A protein surface that mixes positive charges with exposed hydrocarbon poses a double problem: a binder has to cover the nonpolar groups while leaving the charged ones paired or in water. The site considered here, on a lipocalin/cytosolic fatty-acid binding domain-containing protein from Brachionus, was of this kind, with lysines and arginines alongside valine, isoleucine and methionine.

Target sequence: MASELLGTWILEQSENINEYFKQLGMAANRRKVAVTIKPSVVISKSDDDLWCIAIDMKSKGTETVFRVGNEVDSSNELKYVFDIRFYFDSRKRCRSVFHFENPNKLIQKMHFIDTEESQVIIREITTDGNLLETMEMNGVQATRLFKRA

Starting minibinder, 80 residues: DDKEELELIKFASDYYLKMVKDGSDPHDIRKHLNATAAVIKDVKKGQPNAEVEFMGKMLSLAQKHSVIINDIAKVDKLLQ

Structure prediction before any mutation:
Amino acid sequence: MASELLGTWILEQSENINEYFKQLGMAANRRKVAVTIKPSVVISKSDDDLWCIAIDMKSKGTETVFRVGNEVDSSNELKYVFDIRFYFDSRKRCRSVFHFENPNKLIQKMHFIDTEESQVIIREITTDGNLLETMEMNGVQATRLFKRA
Amino acid sequence: DDKEELELIKFASDYYLKMVKDGSDPHDIRKHLNATAAVIKDVKKGQPNAEVEFMGKMLSLAQKHSVIINDIAKVDKLLQ
Repeated sequence: MASELLGTWILEQSENINEYFKQLGMAANRRKVAVTIKPSVVISKSDDDLWCIAIDMKSKGTETVFRVGNEVDSSNELKYVFDIRFYFDSRKRCRSVFHFENPNKLIQKMHFIDTEESQVIIREITTDGNLLETMEMNGVQATRLFKRA
Repeated sequence: DDKEELELIKFASDYYLKMVKDGSDPHDIRKHLNATAAVIKDVKKGQPNAEVEFMGKMLSLAQKHSVIINDIAKVDKLLQ
């Protein structure tokens, strides 16, 4: 059964993203630029259940490749975001585990190796068929709403 | 430190050029340009010509790529 998460997703709007970037350790001057970035997301799956979430930021992109339930290194996601400003600020290493709450709701639990901090990223399909990405760290929640391309 | 801030400015400039090349919505381009200028003002406050120099470079790049910049008046104000 194919998930409705699969496909290409274009950013429609964001809420509270500046405060979320602050929790990730991004300095104020860098956040001013980072909030202007409009990423797109491509979610795909291979025939043998290998998932890929690719984030495209027009200048650079990142991919996280995973099997559900397996811990994966997700530091590269931060590396390419920090080619725009995360990696050079924090140099944080992190790992993620992905699980489905249902076929259309994917939960990514991310753990930062050096600080014991964690965050949760929830990607789910709304009743209108949009992709809602909810990011929470340290009690701060931000959202990105994407429309199918 | 100065290297990291230079890299931020280079990234923001590269992103601007990419937006221009890709034909991005002029509103998004203007928003990015204004945010970049604000960062340069904060980062280089001890160098009074830095913001003007950056905006001059962006004007030159816009002319080179035939970009219609609705914020030309704002850039001209910063260059004065």

All structures and effects on binding described here were computed, not measured. Each variant was compared with the baseline, the best design up to that point, and every substitution was in the binder.

## Variant 1: L8->E

The substitution L8->E, in helix 1, was predicted to be strongly deleterious. Leucine had rested against target R30, and with glutamate the binder could not be placed reliably. Although glutamate can pair with arginine, this position probably needed nonpolar contact.

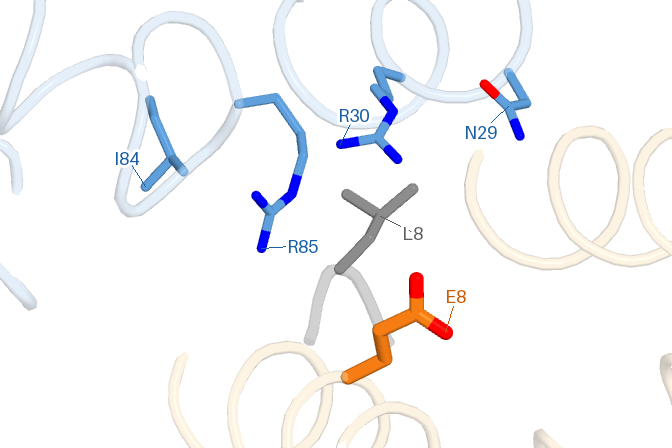
L8->E overlaid on the baseline pose, with the old side chain gray, the new one orange, and target N29, R30, I84 and R85 blue. Here and below, any dashes link polar atoms that lie close in one sampled model; the discussion ignores those that don't recur across predictions.

## Variant 2: D28->P

In helix 2, D28->P brought a large predicted loss. Aspartate had formed a salt bridge with target K38, and the variant had no dependable binding mode. Proline removed the charge and may also have strained the helix.

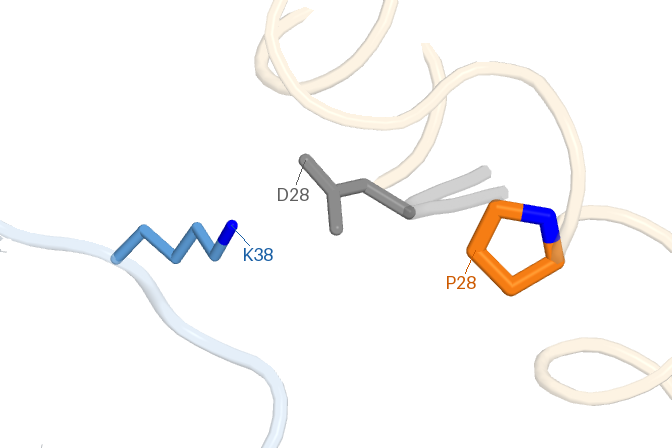
D28->P overlaid on the baseline pose beside target K38.

## Variant 3: V39->Q

Predicted binding was much weaker with V39->Q. This helix 2 valine had lain against target N29. The longer, polar glutamine may have fitted poorly there, but the complex was too uncertain to show how.

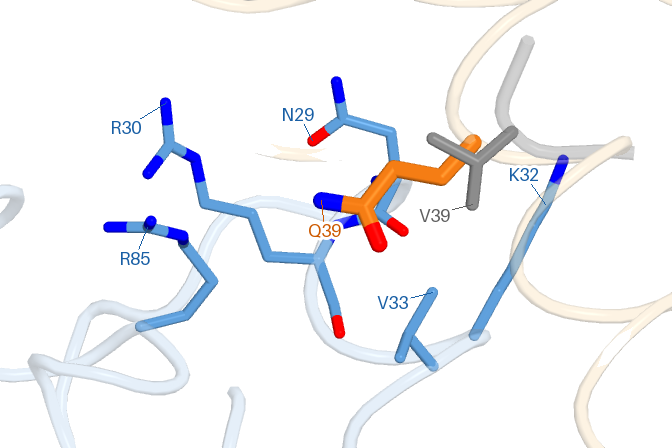
V39->Q overlaid on the baseline pose near target N29, K32 and V33.

## Variant 4: E5->D

The substitution E5->D was predicted to diminish binding sharply. Glutamate had reached from helix 1 to hydrogen-bond with target N29, and no trustworthy arrangement emerged for the variant. Aspartate keeps the charge but is one methylene shorter, suggesting that reach mattered.

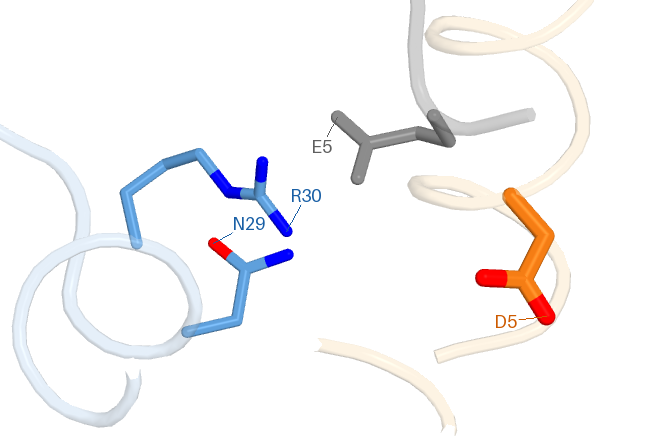
E5->D with target N29 and R30.

## Variant 5: E4->D and F11->Y

Together, E4->D and F11->Y in helix 1 gave a large predicted loss. Binder E4 had formed salt bridges with target R30 and R91, while F11 had covered target I37 and I84. With the variant's position unresolved, either the shorter acid or the added hydroxyl could have been responsible.

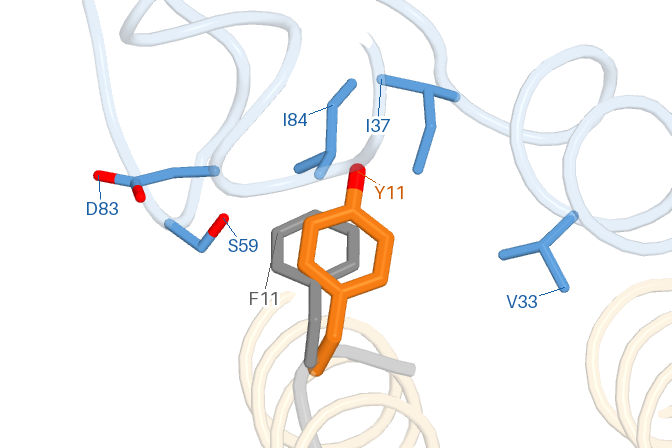
F11->Y overlaid on the baseline pose near target V33, I37 and I84.

## Variant 6: E4->T and Y15->R

The modelled interface deteriorated severely with E4->T and Y15->R, leaving no credible complex. Threonine could not keep the salt bridges of binder E4. Arginine replaced a helix 1 ring that had lain across target I37, M57 and K58, possibly adding repulsion from the lysine. The two effects could not be separated.

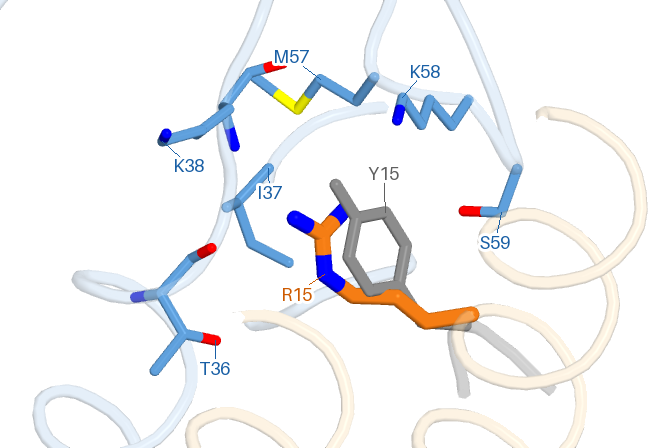
Y15->R overlaid on the baseline pose near target I37, M57 and K58.

## Variant 7: E4->D and A35->P

Combining E4->D with A35->P was predicted to be highly deleterious, and the binder's placement became uncertain. Binder A35 had only grazed target K32, V33 and T36, but proline could have disrupted helix 2. Shortening the acid that met target R30 and R91 may also have contributed.

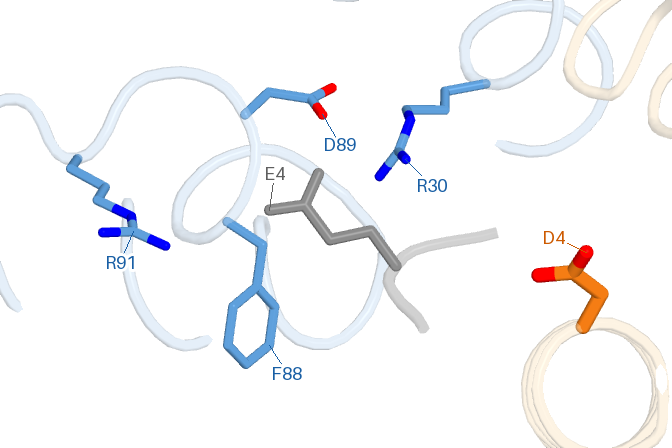
E4->D overlaid on the baseline pose near target R30 and R91.

## Variant 8: V43->T

In helix 2, V43->T was predicted to boost binding greatly, and this variant became the baseline. Both side chains only brushed target N29, so local contacts did not explain the gain. Elsewhere, binder F11 gained contact with target K60 and binder M19 with target K58, while binder D42 traded its salt bridge to target K32 for a hydrogen bond to N29. Exchanging a methyl for a hydroxyl may have let the binder settle differently.

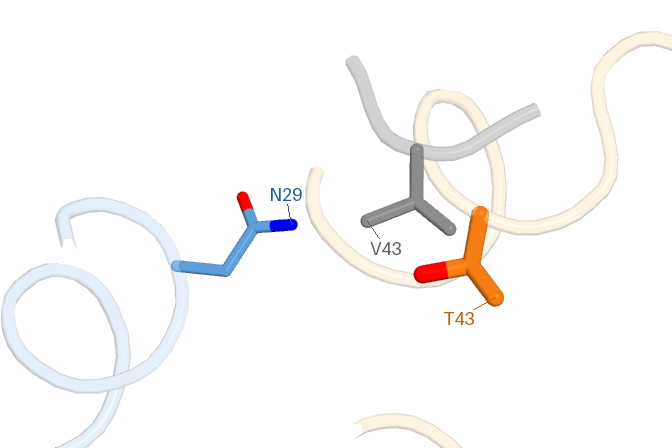
V43->T beside target N29.

## Variant 9: K18->G

The helix 1 substitution K18->G was predicted to be neutral and was not kept. Lysine had touched target K58 and S59 and hydrogen-bonded to the K58 backbone, whereas glycine scarcely reached K58. Those contacts apparently offered little net benefit.

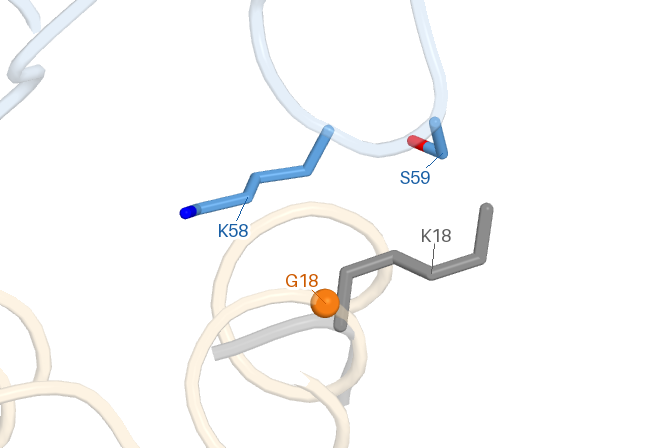
K18->G with target K58 and S59.

## Variant 10: A38->E and K64->L

The pair A38->E and K64->L produced a predicted gain, and both entered the baseline. In helix 2, alanine had made no lasting target contact, but glutamate formed a salt bridge with target K32. Binder F11 also gained packing against target V33, as did binder H32 against target T36. Position 64, in helix 3, had no steady contact before or after. The new charge pair was the likelier cause, though it was not tested alone.

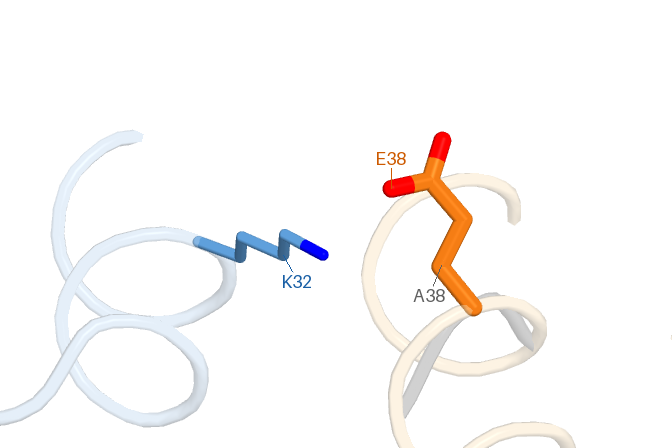
A38->E beside target K32.

## Variant 11: S24->K

With S24->K, in a binder loop, predicted binding was far weaker. Serine had made only glancing contact with target K58 in the baseline, and the variant could not be positioned with confidence. Repulsion between the lysines was a plausible cause.

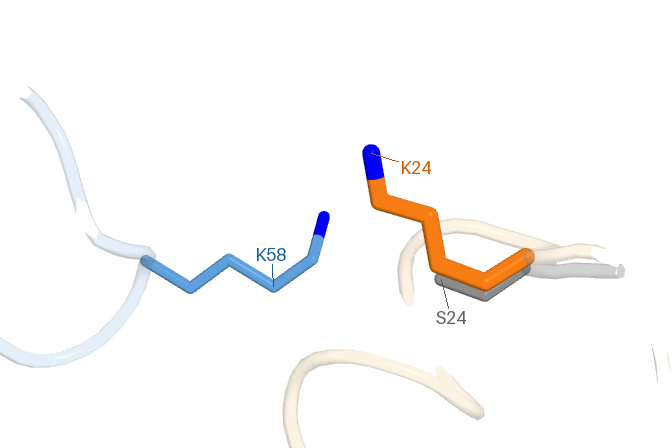
S24->K overlaid on the baseline pose beside target K58.

## Variant 12: L8->Y

The substitution L8->Y was predicted to diminish binding. Leucine had fitted against target N29, R30 and V33. Tyrosine kept the latter two, reached target I84 and hydrogen-bonded to the R30 backbone. Binder A35 and D42 gained contacts with target V33 and K32, respectively, but binder F11 lost target V33 and K60, and binder M19 lost target K58. The larger ring seemingly disturbed packing farther along helix 1.

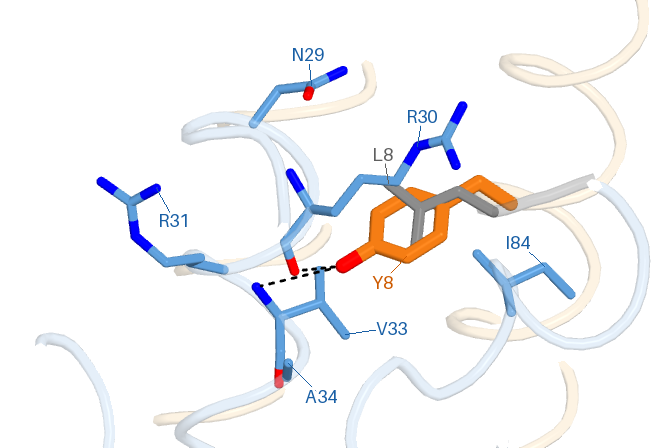
L8->Y among target N29, R30, V33 and I84.

## Variant 13: L8->W and E38->W

A large predicted loss followed L8->W with E38->W. Binder W8 spread over target R30, V33, A34 and F82 through I84, while W38 lay against target N29 and K32 without the former salt bridge. Despite further new contacts, binder F11 and M19 lost the same partners as in variant 12. Added bulk and lost charge may both have counted.

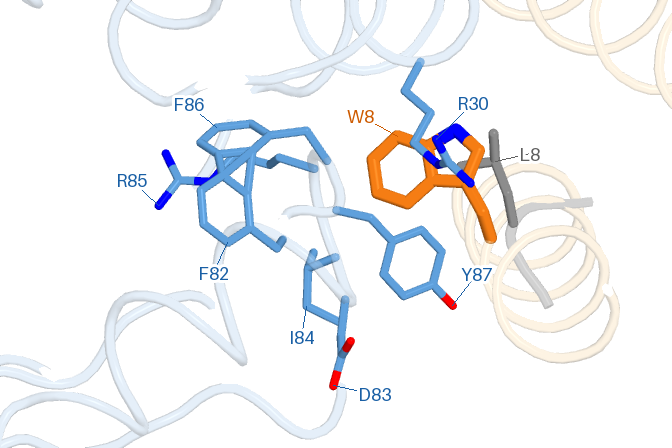
L8->W with target R30 and F82 through Y87.

## Variant 14: E4->Q and F11->Y

The modelled interface deteriorated with E4->Q and F11->Y. Glutamine replaced the salt bridge to target R30 with a hydrogen bond. Tyrosine kept target I37 but exchanged V33 and K60 for contact with R85 and a hydrogen bond to the M57 backbone. Binder Y15 lost target M57, and binder M19 lost target K58. The new bonds apparently did not compensate, although neither substitution was isolated.

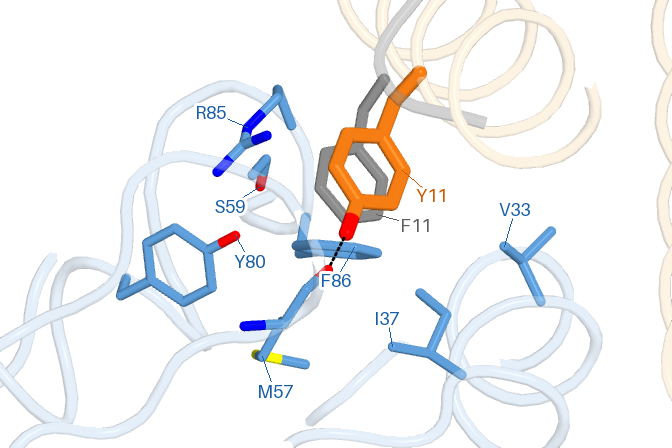
F11->Y among target V33, I37, M57 and R85.

## Variant 15: E38->D and V39->T

Introducing E38->D and V39->T was predicted to be strongly deleterious. The shorter acid lost the salt bridge to target K32, and threonine only skimmed target N29 and V33, where valine had sat against N29 and K32. Binder F11 again lost target V33 and K60, and binder M19 lost K58, suggesting that changes in helix 2 could unsettle helix 1.

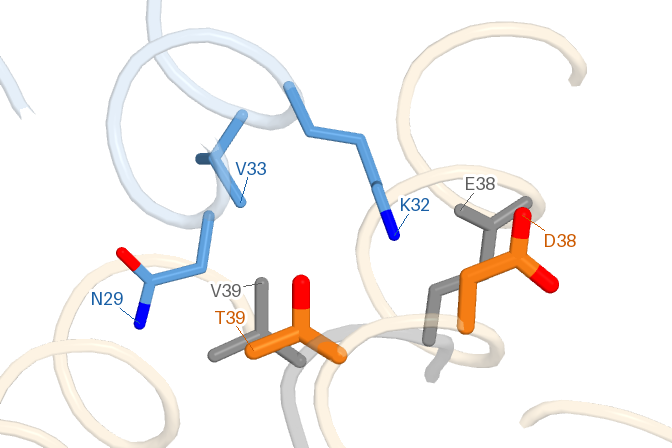
E38->D and V39->T with target N29, K32 and V33.

## Variant 16: L8->Y and M19->W

Predicted binding was much weaker with L8->Y and M19->W. Tyrosine again bonded to the target R30 backbone, while position 19, in helix 1, switched from target K58 to K38. Binder E5 and V39 lost target N29, and binder F11 lost target V33. Since L8->Y alone had cost less, tryptophan probably added to the loss.

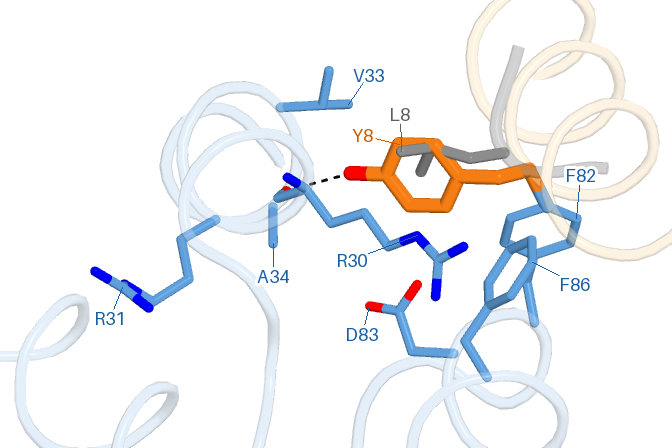
L8->Y near target R30, V33 and F82.

## Variant 17: K18->R

The substitution K18->R left predicted binding essentially unchanged and was not adopted. Arginine kept contact with target K58 and added a hydrogen bond to its backbone, while binder E5 lost its bond to target N29. As with glycine, position 18 appeared tolerant.

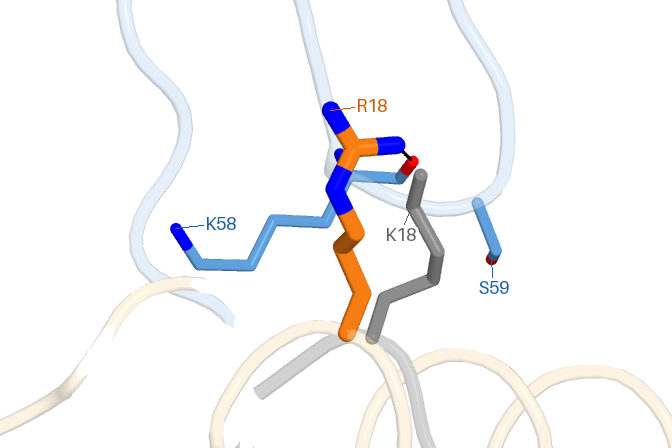
K18->R with target K58 and S59.

## The resulting design

The best design was variant 10, carrying A38->E, V43->T and K64->L. Its predicted binding was much stronger than that of the starting design, and its interface was modelled with confidence.

Final sequence: DDKEELELIKFASDYYLKMVKDGSDPHDIRKHLNATAEVIKDTKKGQPNAEVEFMGKMLSLAQLHSVIINDIAKVDKLLQ

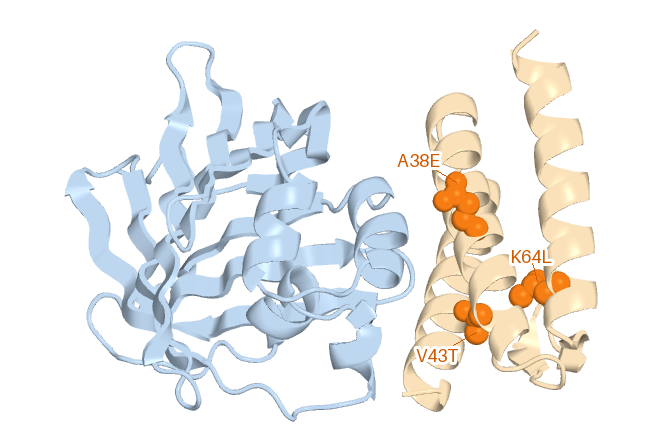
The final complex, with the target pale blue, the binder pale orange, and side chains that differ from the start as orange spheres.

The predictions favored a largely nonpolar face on binder helix 1: leucine at 8 against target N29, R30 and V33, phenylalanine at 11 against target V33, I37 and K60, and tyrosine at 15 against target I37, M57 and K58, with methionine at 19 also meeting K58. On helix 2 they favored compact valine at 39 and threonine at 43.

Around these, the preferred design paired binder E4, D22, D28 and E38 with target R30, K58, K38 and K32, respectively. Binder E5 and D42 hydrogen-bonded to target N29, and binder H32 to target T36, although many of these roles were never tested singly. The predictions argued against an acid or a large ring at binder position 8, lysine at 24, shortened acids and proline in helix 2. For this target they favored side chains of matching size and reach, since extra contacts from bulkier residues often came with lost packing elsewhere.